Target, an ARID domain-containing protein from flowering plants (Mesangiospermae), possibly a single domain of it: MSSDNESTPSQATVEMMATSPAKIKEYPEPLASHEVVVKDSSVFWDTLRRFHSIMSTKFMIPVIGGKELDLHVLYVEVTRRGGYEKVVVEKKWREVGGVFRFSATTTSASFVLRKHYLNLLFHYEQVHLFTARGPLLHPIGLFFFLKPSSIDYF

Starting design, a 69-residue minibinder: PPTPEEERTFHLYMRFLRQFIRFFRRSLREYRRRPDAGSEEAQEVIEWLIVAIEMLHEYMQELREQNNQ

Predicted starting complex, target first:
Amino acid sequence: MSSDNESTPSQATVEMMATSPAKIKEYPEPLASHEVVVKDSSVFWDTLRRFHSIMSTKFMIPVIGGKELDLHVLYVEVTRRGGYEKVVVEKKWREVGGVFRFSATTTSASFVLRKHYLNLLFHYEQVHLFTARGPLLHPIGLFFFLKPSSIDYF
Amino acid sequence: PPTPEEERTFHLYMRFLRQFIRFFRRSLREYRRRPDAGSEEAQEVIEWLIVAIEMLHEYMQELREQNNQ
């Protein structure tokens, strides 16, 4: 019963993304350098809002445990560790979540952070940290690609 | 407005996504019953499944909104 140690996209995930009726978007040009958005929170917030407007995606600041999530802190902590994918692969999401000092009763906080990062910051990260040009992949595909190896699809 | 063929394709795709949800809900129930359900490894799978189901529901809603455009 050993898990598969090689990383490969599942056929079901490939089919889901390949047959999606959703429009495929390309990433825009960076709105500021990564160095600037990390160092200057006002530039981060301005460019993040403009980015979601350009992409025609919903932007709403999440609330966790009764407090607004500081997306700038989240972005800085993830990107300093090499980005979303590297944080997942190296199992550092608890370390990232620890910066926010969530109460012990806040269930699944690290996975809630993952979800919000994917929805609000992942495409921004691809553009501003990696200068990616496209095509834009929907966040659900990346989430499924990085699934635990013990999960099989139907 | 979408053509009849586009509507059929949309509905088939939504049915396909519901198959993921049904499978993940079964997997979640099975993992919660495991003797080692409290282990770090089992909890990672359980938490991934919970978020995967949520993301599928949100993606389906996004697609419905696009289909109504």
């Amino acid at each position: 019963m050993s898990s598969d140690n090689e990383s490969t996209p599942s056929q079901a995930t490939v089919e889901m993304m390949a047959t999606s009726p959703a429009k495929i978007k390309e990433y825009p040009e960076p709105l500021a350098s990564h160095e600037v958005v990390v160092k200057d929170s006002s530039v981060f917030w301005d460019t993040l809002r403009r980015f979601h407007s350009i992409m025609s995606t919903k932007f709403m600041i999440p609330v966790i445990g009764g407090k607004e999530l500081d997306l700038h802190v989240l972005y800085v902590e993830v990107t300093r560790r090499g980005g979303y994918e590297k944080v997942v692969v190296e199992k550092k999401w608890r370390e990232v979540g620890g910066v926010f000092r969530f109460s012990a009763t806040t269930t699944s906080a690290s996975f809630v952070l993952r979800k919000h990062y994917l929805n609000l910051l992942f495409h921004y990260e691809q553009v501003h940290l990696f200068t990616a040009r496209g095509p834009l992949l929907h966040p659900i595909g990346l989430f499924f690609f990085l699934k635990p190896s013990s999960i099989d699809y139907f | 407005p979408p053509t009849p063929e586009e509507e059929r394709t949309f509905h088939l795709y939504m049915r396909f996504l519901r198959q993921f949800i049904r499978f993940f809900r079964r997997s979640l129930r099975e993992y919660r019953r495991r003797p080692d359900a409290g282990s770090e490894e089992a909890q990672e799978v359980i938490e991934w499944l919970i978020v995967a189901i949520e993301m599928l529901h949100e993606y389906m809603q996004e697609l419905r909104e696009q289909n109504n455009q």

The binder met the target with two helices. The first lay against the target's M16 and the aromatic residues F144, Y153 and F154. The second ran across the target's hydrophobic F111, I140, F143, F144 and I151, with K115 and H138 as polar partners. Every structure and outcome here was computed, and none was measured.

In each trial, edits to the binder were compared with the reference, the best design up to that point.

## Trial 1: position 56

L56->Y was predicted to bind more weakly. On the binder's second helix, leucine had rested against the target's I140 and F144. Tyrosine kept I140 and reached M16, but lost F144, as did the binder's A52. The larger ring probably fitted poorly in this hydrophobic patch. The starting design remained the reference.

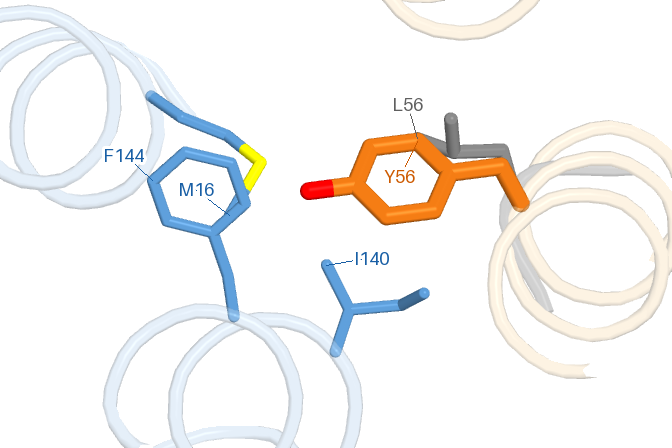
L56->Y beside the target's M16, I140 and F144, with the old side chain in gray, the new one in orange and target residues in blue. In every panel, a dashed line is a polar contact in that particular model; the discussion ignores those that don't recur across predictions.

## Trial 2: position 17

L17->A was favored by the calculation and became the reference. Leucine, on the first helix, had leaned on the target's M16, whereas alanine only grazed M17. Its neighbors changed partners: the binder's F16 traded the target's E15 for T13 and M17, and F20 traded A12 for P9. The smaller side chain may have let these rings settle better against the target.

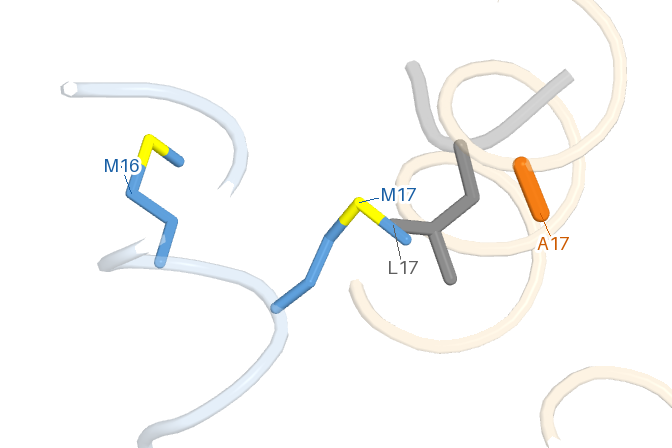
L17->A with the target's M16 and M17.

## Trial 3: position 19

With Q19->G, the design was expected to be a stronger binder, and the edit was carried forward. In the reference, this first-helix glutamine had no lasting contact with the target, and glycine merely brushed the target's S7 and P9. Glycine usually costs helix stability, and such faint contacts do not explain the gain.

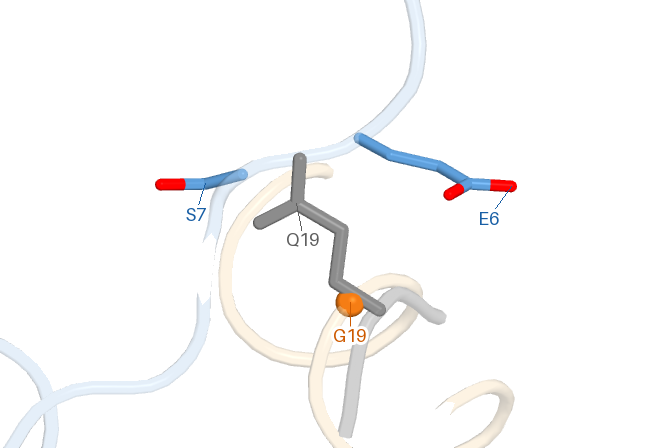
Q19->G near the target's E6 and S7.

## Trial 4: positions 15 and 56

R15->S/L56->I was predicted to bind worse, and neither edit was kept. Arginine had only skimmed the target's E6 and S7. Serine lay against N5 and E6 and hydrogen-bonded to S7, including a backbone-to-backbone bond. On the other helix, isoleucine at 56 retained the target's F144 but lost I140. New hydrogen bonds were thus no guarantee of improvement, though the loss cannot be assigned to either edit.

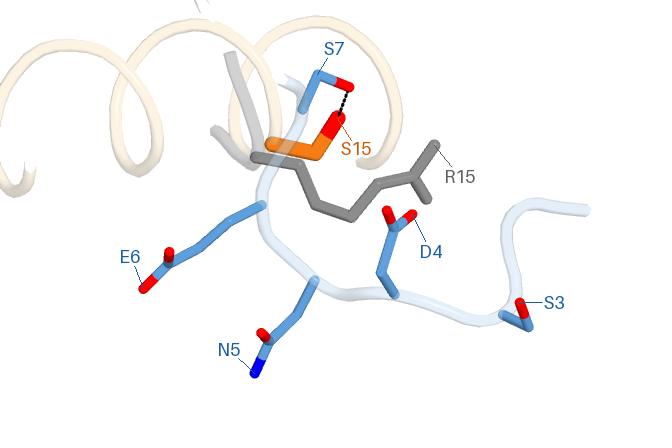
R15->S beside the target's N-terminal stretch from S3 to S7.

## Trial 5: positions 45 and 48

The model made V45->D/W48->V far less likely to bind. On the second helix, W48 had spread across the target's F111, F143, F144, K147, P148 and I151, with V45 also against P148 and I151. After the edits the binder shifted: V48 met the target's V88, and D45 and E41 formed salt bridges with the target's K91. Losing the broad indole ring and placing a charge by a hydrophobic patch could each have contributed. The pair was discarded.

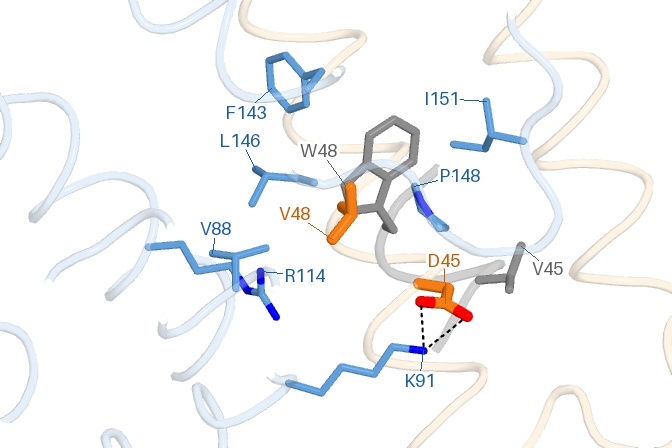
W48->V and V45->D, with target residues including V88, K91, F143, P148 and I151.

## Trial 6: position 20

F20->M was strongly disfavored by the calculation and was not kept. The phenylalanine, on the first helix, had sat among the target's P9, T13, V14, M17, F144 and Y153. Methionine held only P9, M17 and F144. Hydrophobicity alone seemed insufficient here, probably because a thin, flexible chain cannot fill the space as a flat ring does.

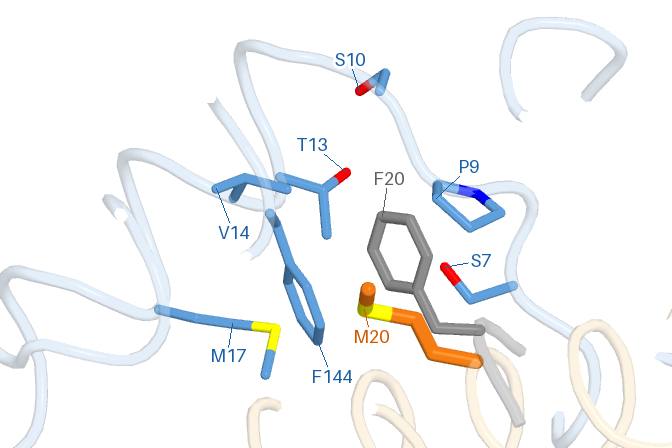
F20->M among target residues including P9, T13, V14, M17 and F144.

## Trial 7: position 16

F16->A left predicted binding about the same, so the reference stood. The ring had covered the target's T13, M16 and M17, while alanine kept just M17. Elsewhere on the first helix, L12 gained the target's E6 and M16, and R15 gained S7, which may have compensated. Unlike the binder's F20, this ring appeared dispensable.

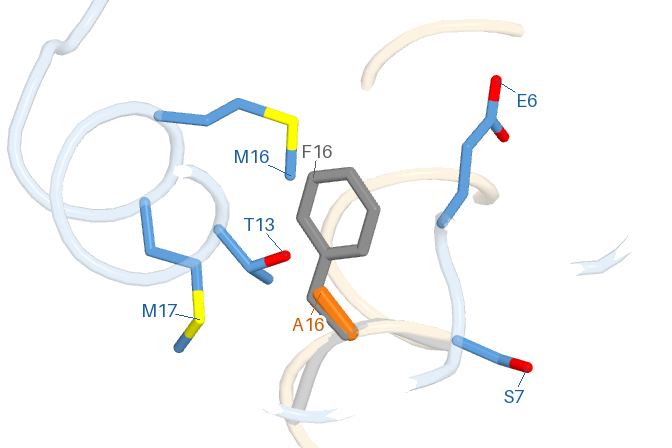
F16->A with the target's E6, S7, T13, M16 and M17.

## Trial 8: position 20

F20->D was expected to be a much weaker binder and was rejected. The model could not place this variant reliably, so no new contacts can be described. Aspartate removed the ring from between the target's P9, V14, M17, F144 and Y153, and offered a charge that would be costly to bury there. Together with the methionine result, this suggested a need for a large nonpolar ring.

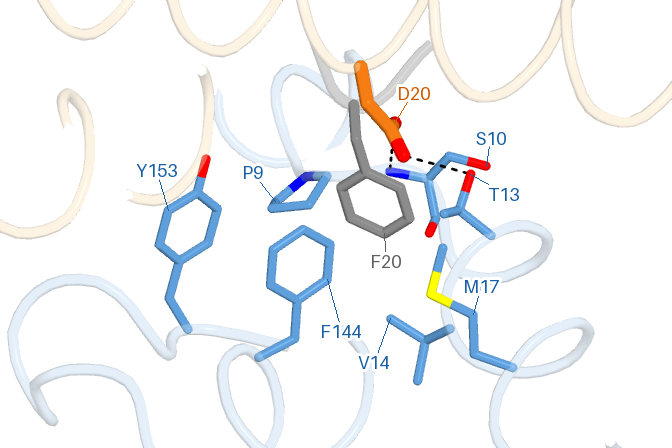
F20->D with target residues including P9, V14, M17, F144 and Y153.

## Trial 9: position 51

V51->Y was predicted to bind far more weakly, leaving the reference unchanged. Tyrosine touched the same target residues as this second-helix valine: F111, K115 and F143. However, the binder's E44 lost the target's F111, and M55 exchanged K115 for L118. The ring may have been too bulky for the spot and disturbed the helix's fit on either side.

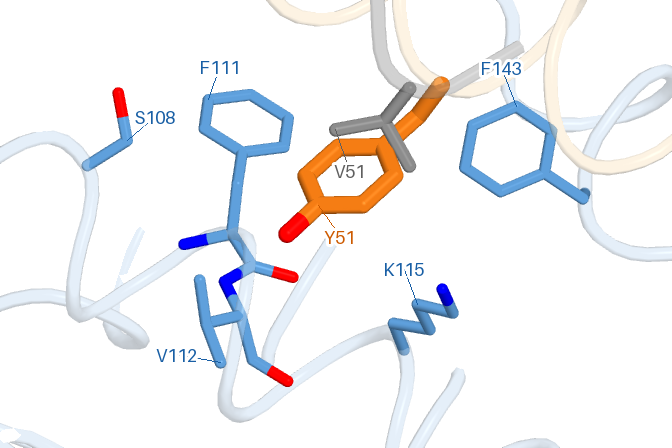
V51->Y facing the target's F111, K115 and F143.

## Trial 10: positions 22 and 45

The calculation disfavored R22->K/V45->L, and the pair was dropped. Neither arginine nor lysine at 22 held a persistent target contact in this comparison. Leucine at 45 kept the target's I151 but lost P148, which the binder's E44 picked up, and the binder's L49 lost I151. These changes pointed toward a poorer fit at 45, although that edit was not tested alone.

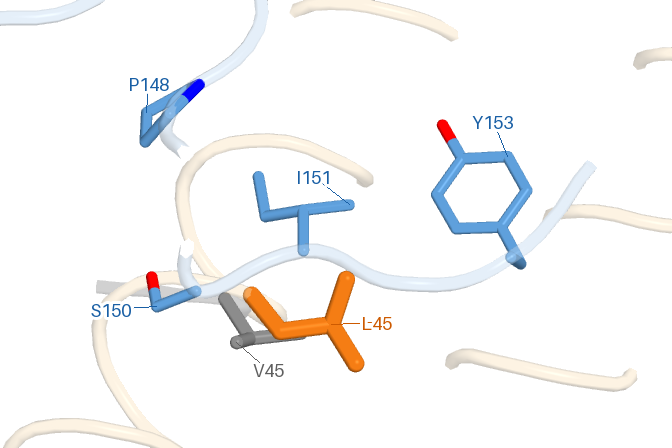
V45->L beside the target's P148, S150, I151 and Y153.

## Trial 11: position 51

V51->A was less likely to bind, by the model, so valine stayed. Alanine still reached the target's F143 but fell short of F111 and K115. With tyrosine apparently too large and alanine too small, the position seemed to call for a compact hydrophobic side chain of about valine's size.

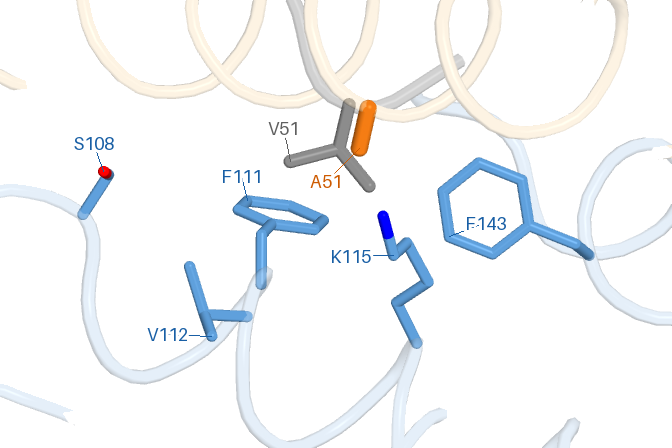
V51->A facing the target's F111, K115 and F143.

## Trial 12: position 13

For Y13->Q, the prediction was weaker binding, and the edit was not adopted. The first-helix tyrosine had lain along the target's M16, M17 and S20, but glutamine found no stable partner. An aromatic face suits methionine side chains, and a flexible polar amide was probably a poor substitute.

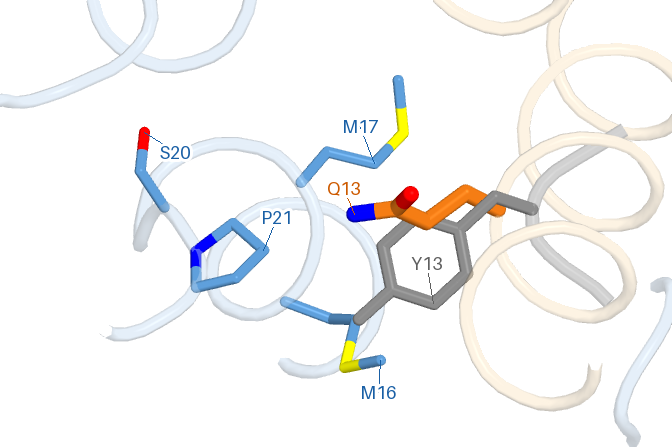
Y13->Q with the target's M16, M17, S20 and P21.

## Trial 13: positions 18 and 59

R18->S/Y59->L was predicted to bind much worse and was set aside. Position 18 had no regular target contact before or after. On the second helix, Y59 had touched the target's M17, H138 and I140 and hydrogen-bonded to the M17 backbone. Leucine retained H138 and I140, but lacked the hydroxyl and lost M17 altogether. That was the likelier cause, though serine might also have weakened the first helix.

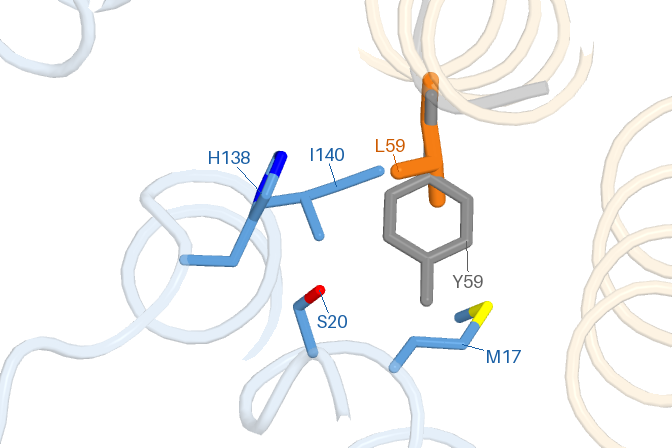
Y59->L among the target's M17, S20, H138 and I140.

## Trial 14: positions 49 and 56

L49->M/L56->V was expected to be a weaker binder, and the reference held. L49, on the second helix, had rested on the target's I151, whereas methionine only just reached Y153. Valine at 56 preserved leucine's contacts with the target's I140 and F144. The binder's F20 lost the target's Y153, and both F20 and F24 gained F154. The lost I151 and Y153 contacts may have mattered, but the edits' effects could not be separated.

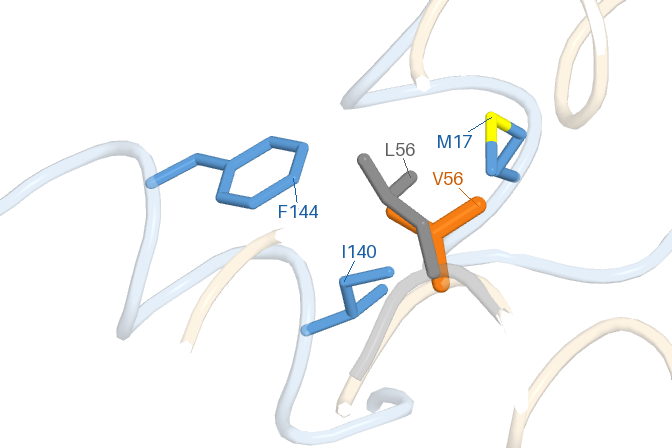
L56->V beside the target's M17, I140 and F144.

## Trial 15: positions 45 and 56

V45->T/L56->A was predicted to bind more tightly, and both edits entered the reference. Threonine, shaped like valine but carrying a hydroxyl, kept the target's I151, gave up P148 and hydrogen-bonded to S150. Alanine at 56 made only light contact with the target's I140 and F144, while the binder's E47 gained T107. The new hydrogen bond, a closer seating of the helix, or both could account for the gain.

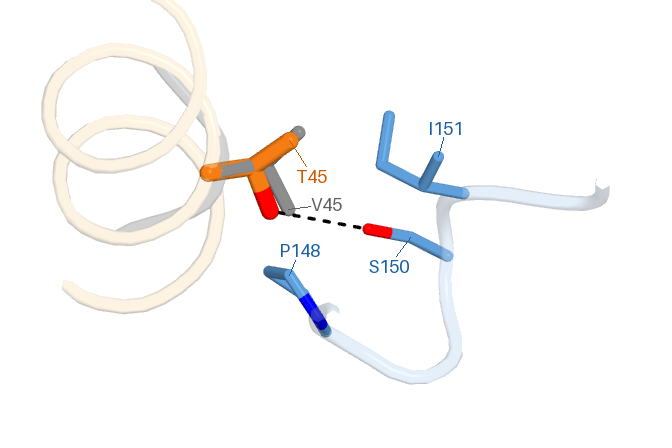
V45->T with the target's P148, S150 and I151.

## Trial 16: position 22

R22->Y made little difference to predicted binding and was not retained. In the updated reference, this arginine formed a salt bridge with the target's E6, while tyrosine had no consistent target contact. The bridge, to a loop near the target's N-terminus, apparently contributed little.

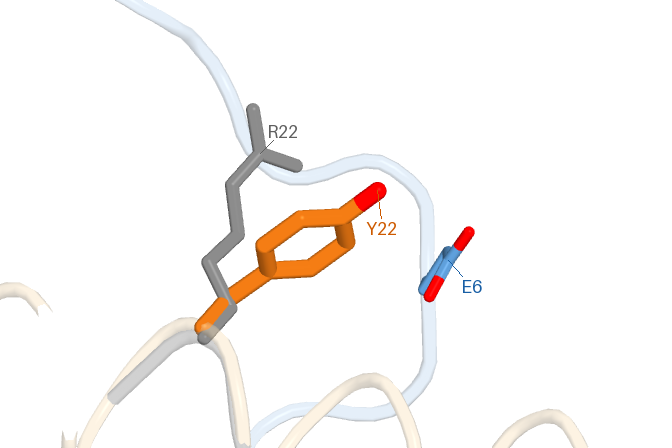
R22->Y near the target's E6.

## Trial 17: positions 15 and 19

The calculation rated R15->Q/G19->D about level with the reference, which stayed. Glutamine lost arginine's contact with the target's E6. Glycine had been in faint contact with the target's E6, S7 and P9, and aspartate just brushed S7, while the binder's F23 gained T8. This edge of the interface seemed tolerant, although opposing effects could have cancelled.

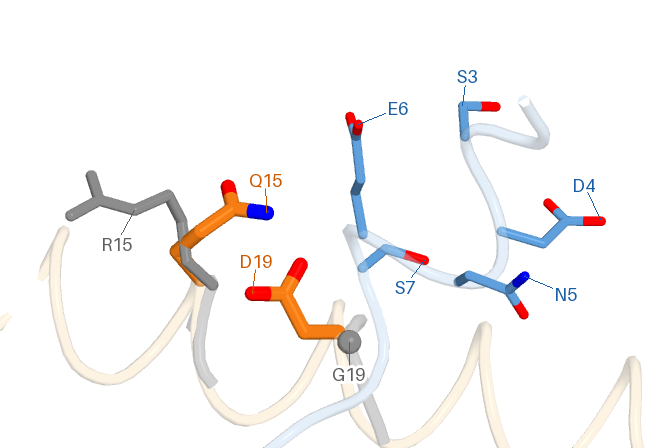
R15->Q and G19->D beside the target's S3 to S7.

## Trial 18: position 23

F23->Y was predicted to bind about as well as the reference and was not carried forward. The first-helix phenylalanine had touched the target's P9, I151 and Y153. Tyrosine kept P9 and exchanged the others for a hydrogen bond to the D152 backbone, and the binder's E62 gained contact with the target's H138. The polar gain may have roughly balanced the lost hydrophobic contact.

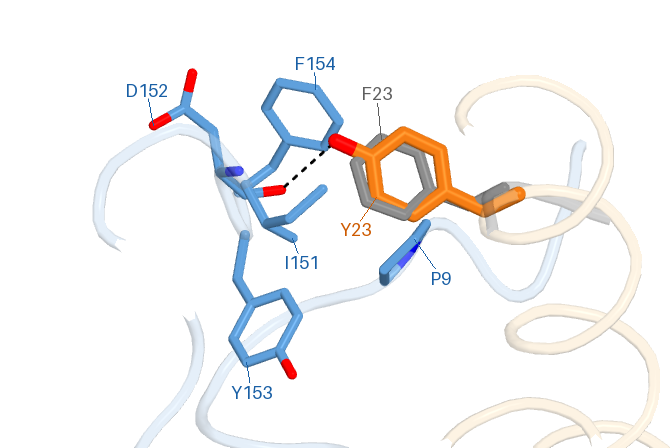
F23->Y with the target's P9, I151, D152, Y153 and F154.

## The resulting design

The best design came from trial 15 and carried L17->A/Q19->G/V45->T/L56->A. It was predicted to bind far better than the starting design, with a confidently modelled interface.

Its sequence: PPTPEEERTFHLYMRFARGFIRFFRRSLREYRRRPDAGSEEAQETIEWLIVAIEMAHEYMQELREQNNQ

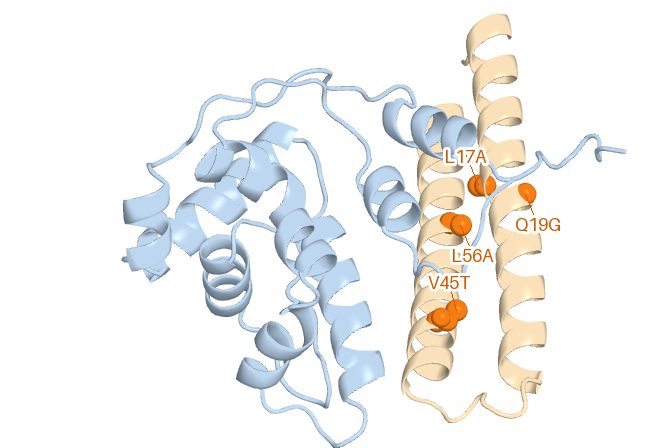
The final complex, with the target in pale blue, the binder in pale orange and side chains that differ from the start as orange spheres.

## What this target wants from a binder

The predictions favored aromatic side chains against a largely hydrophobic surface. The clearest cases were the binder's F20, among the target's P9, M17, F144 and Y153, and Y13, along the target's M16 and M17. The binder's W48, spanning the target's F111, F143, F144 and I151, and Y59, bonded to the target's M17 backbone, also appeared central, though each was changed only within a pair.

Around these rings, size mattered. The calculation preferred valine at binder position 51 and alanine at 17, along with glycine at 19 for unclear reasons. Alanine at 56 was favored in combination with threonine at 45, whose hydroxyl reached the target's S150. The binder's E54 and E58 formed salt bridges with the target's K115, and E62 hydrogen-bonded to H138, but their value was untested. Binder positions 15, 16, 22 and 23 accepted some substitutions with little predicted change.

The predictions argued against replacing the rings at 13 and 20, especially with a charge at 20, against tyrosine at 51 or 56, and against shrinking 51 to alanine. They also gave little reason to give up hydrophobic contact for polar bonds at the edge of the site.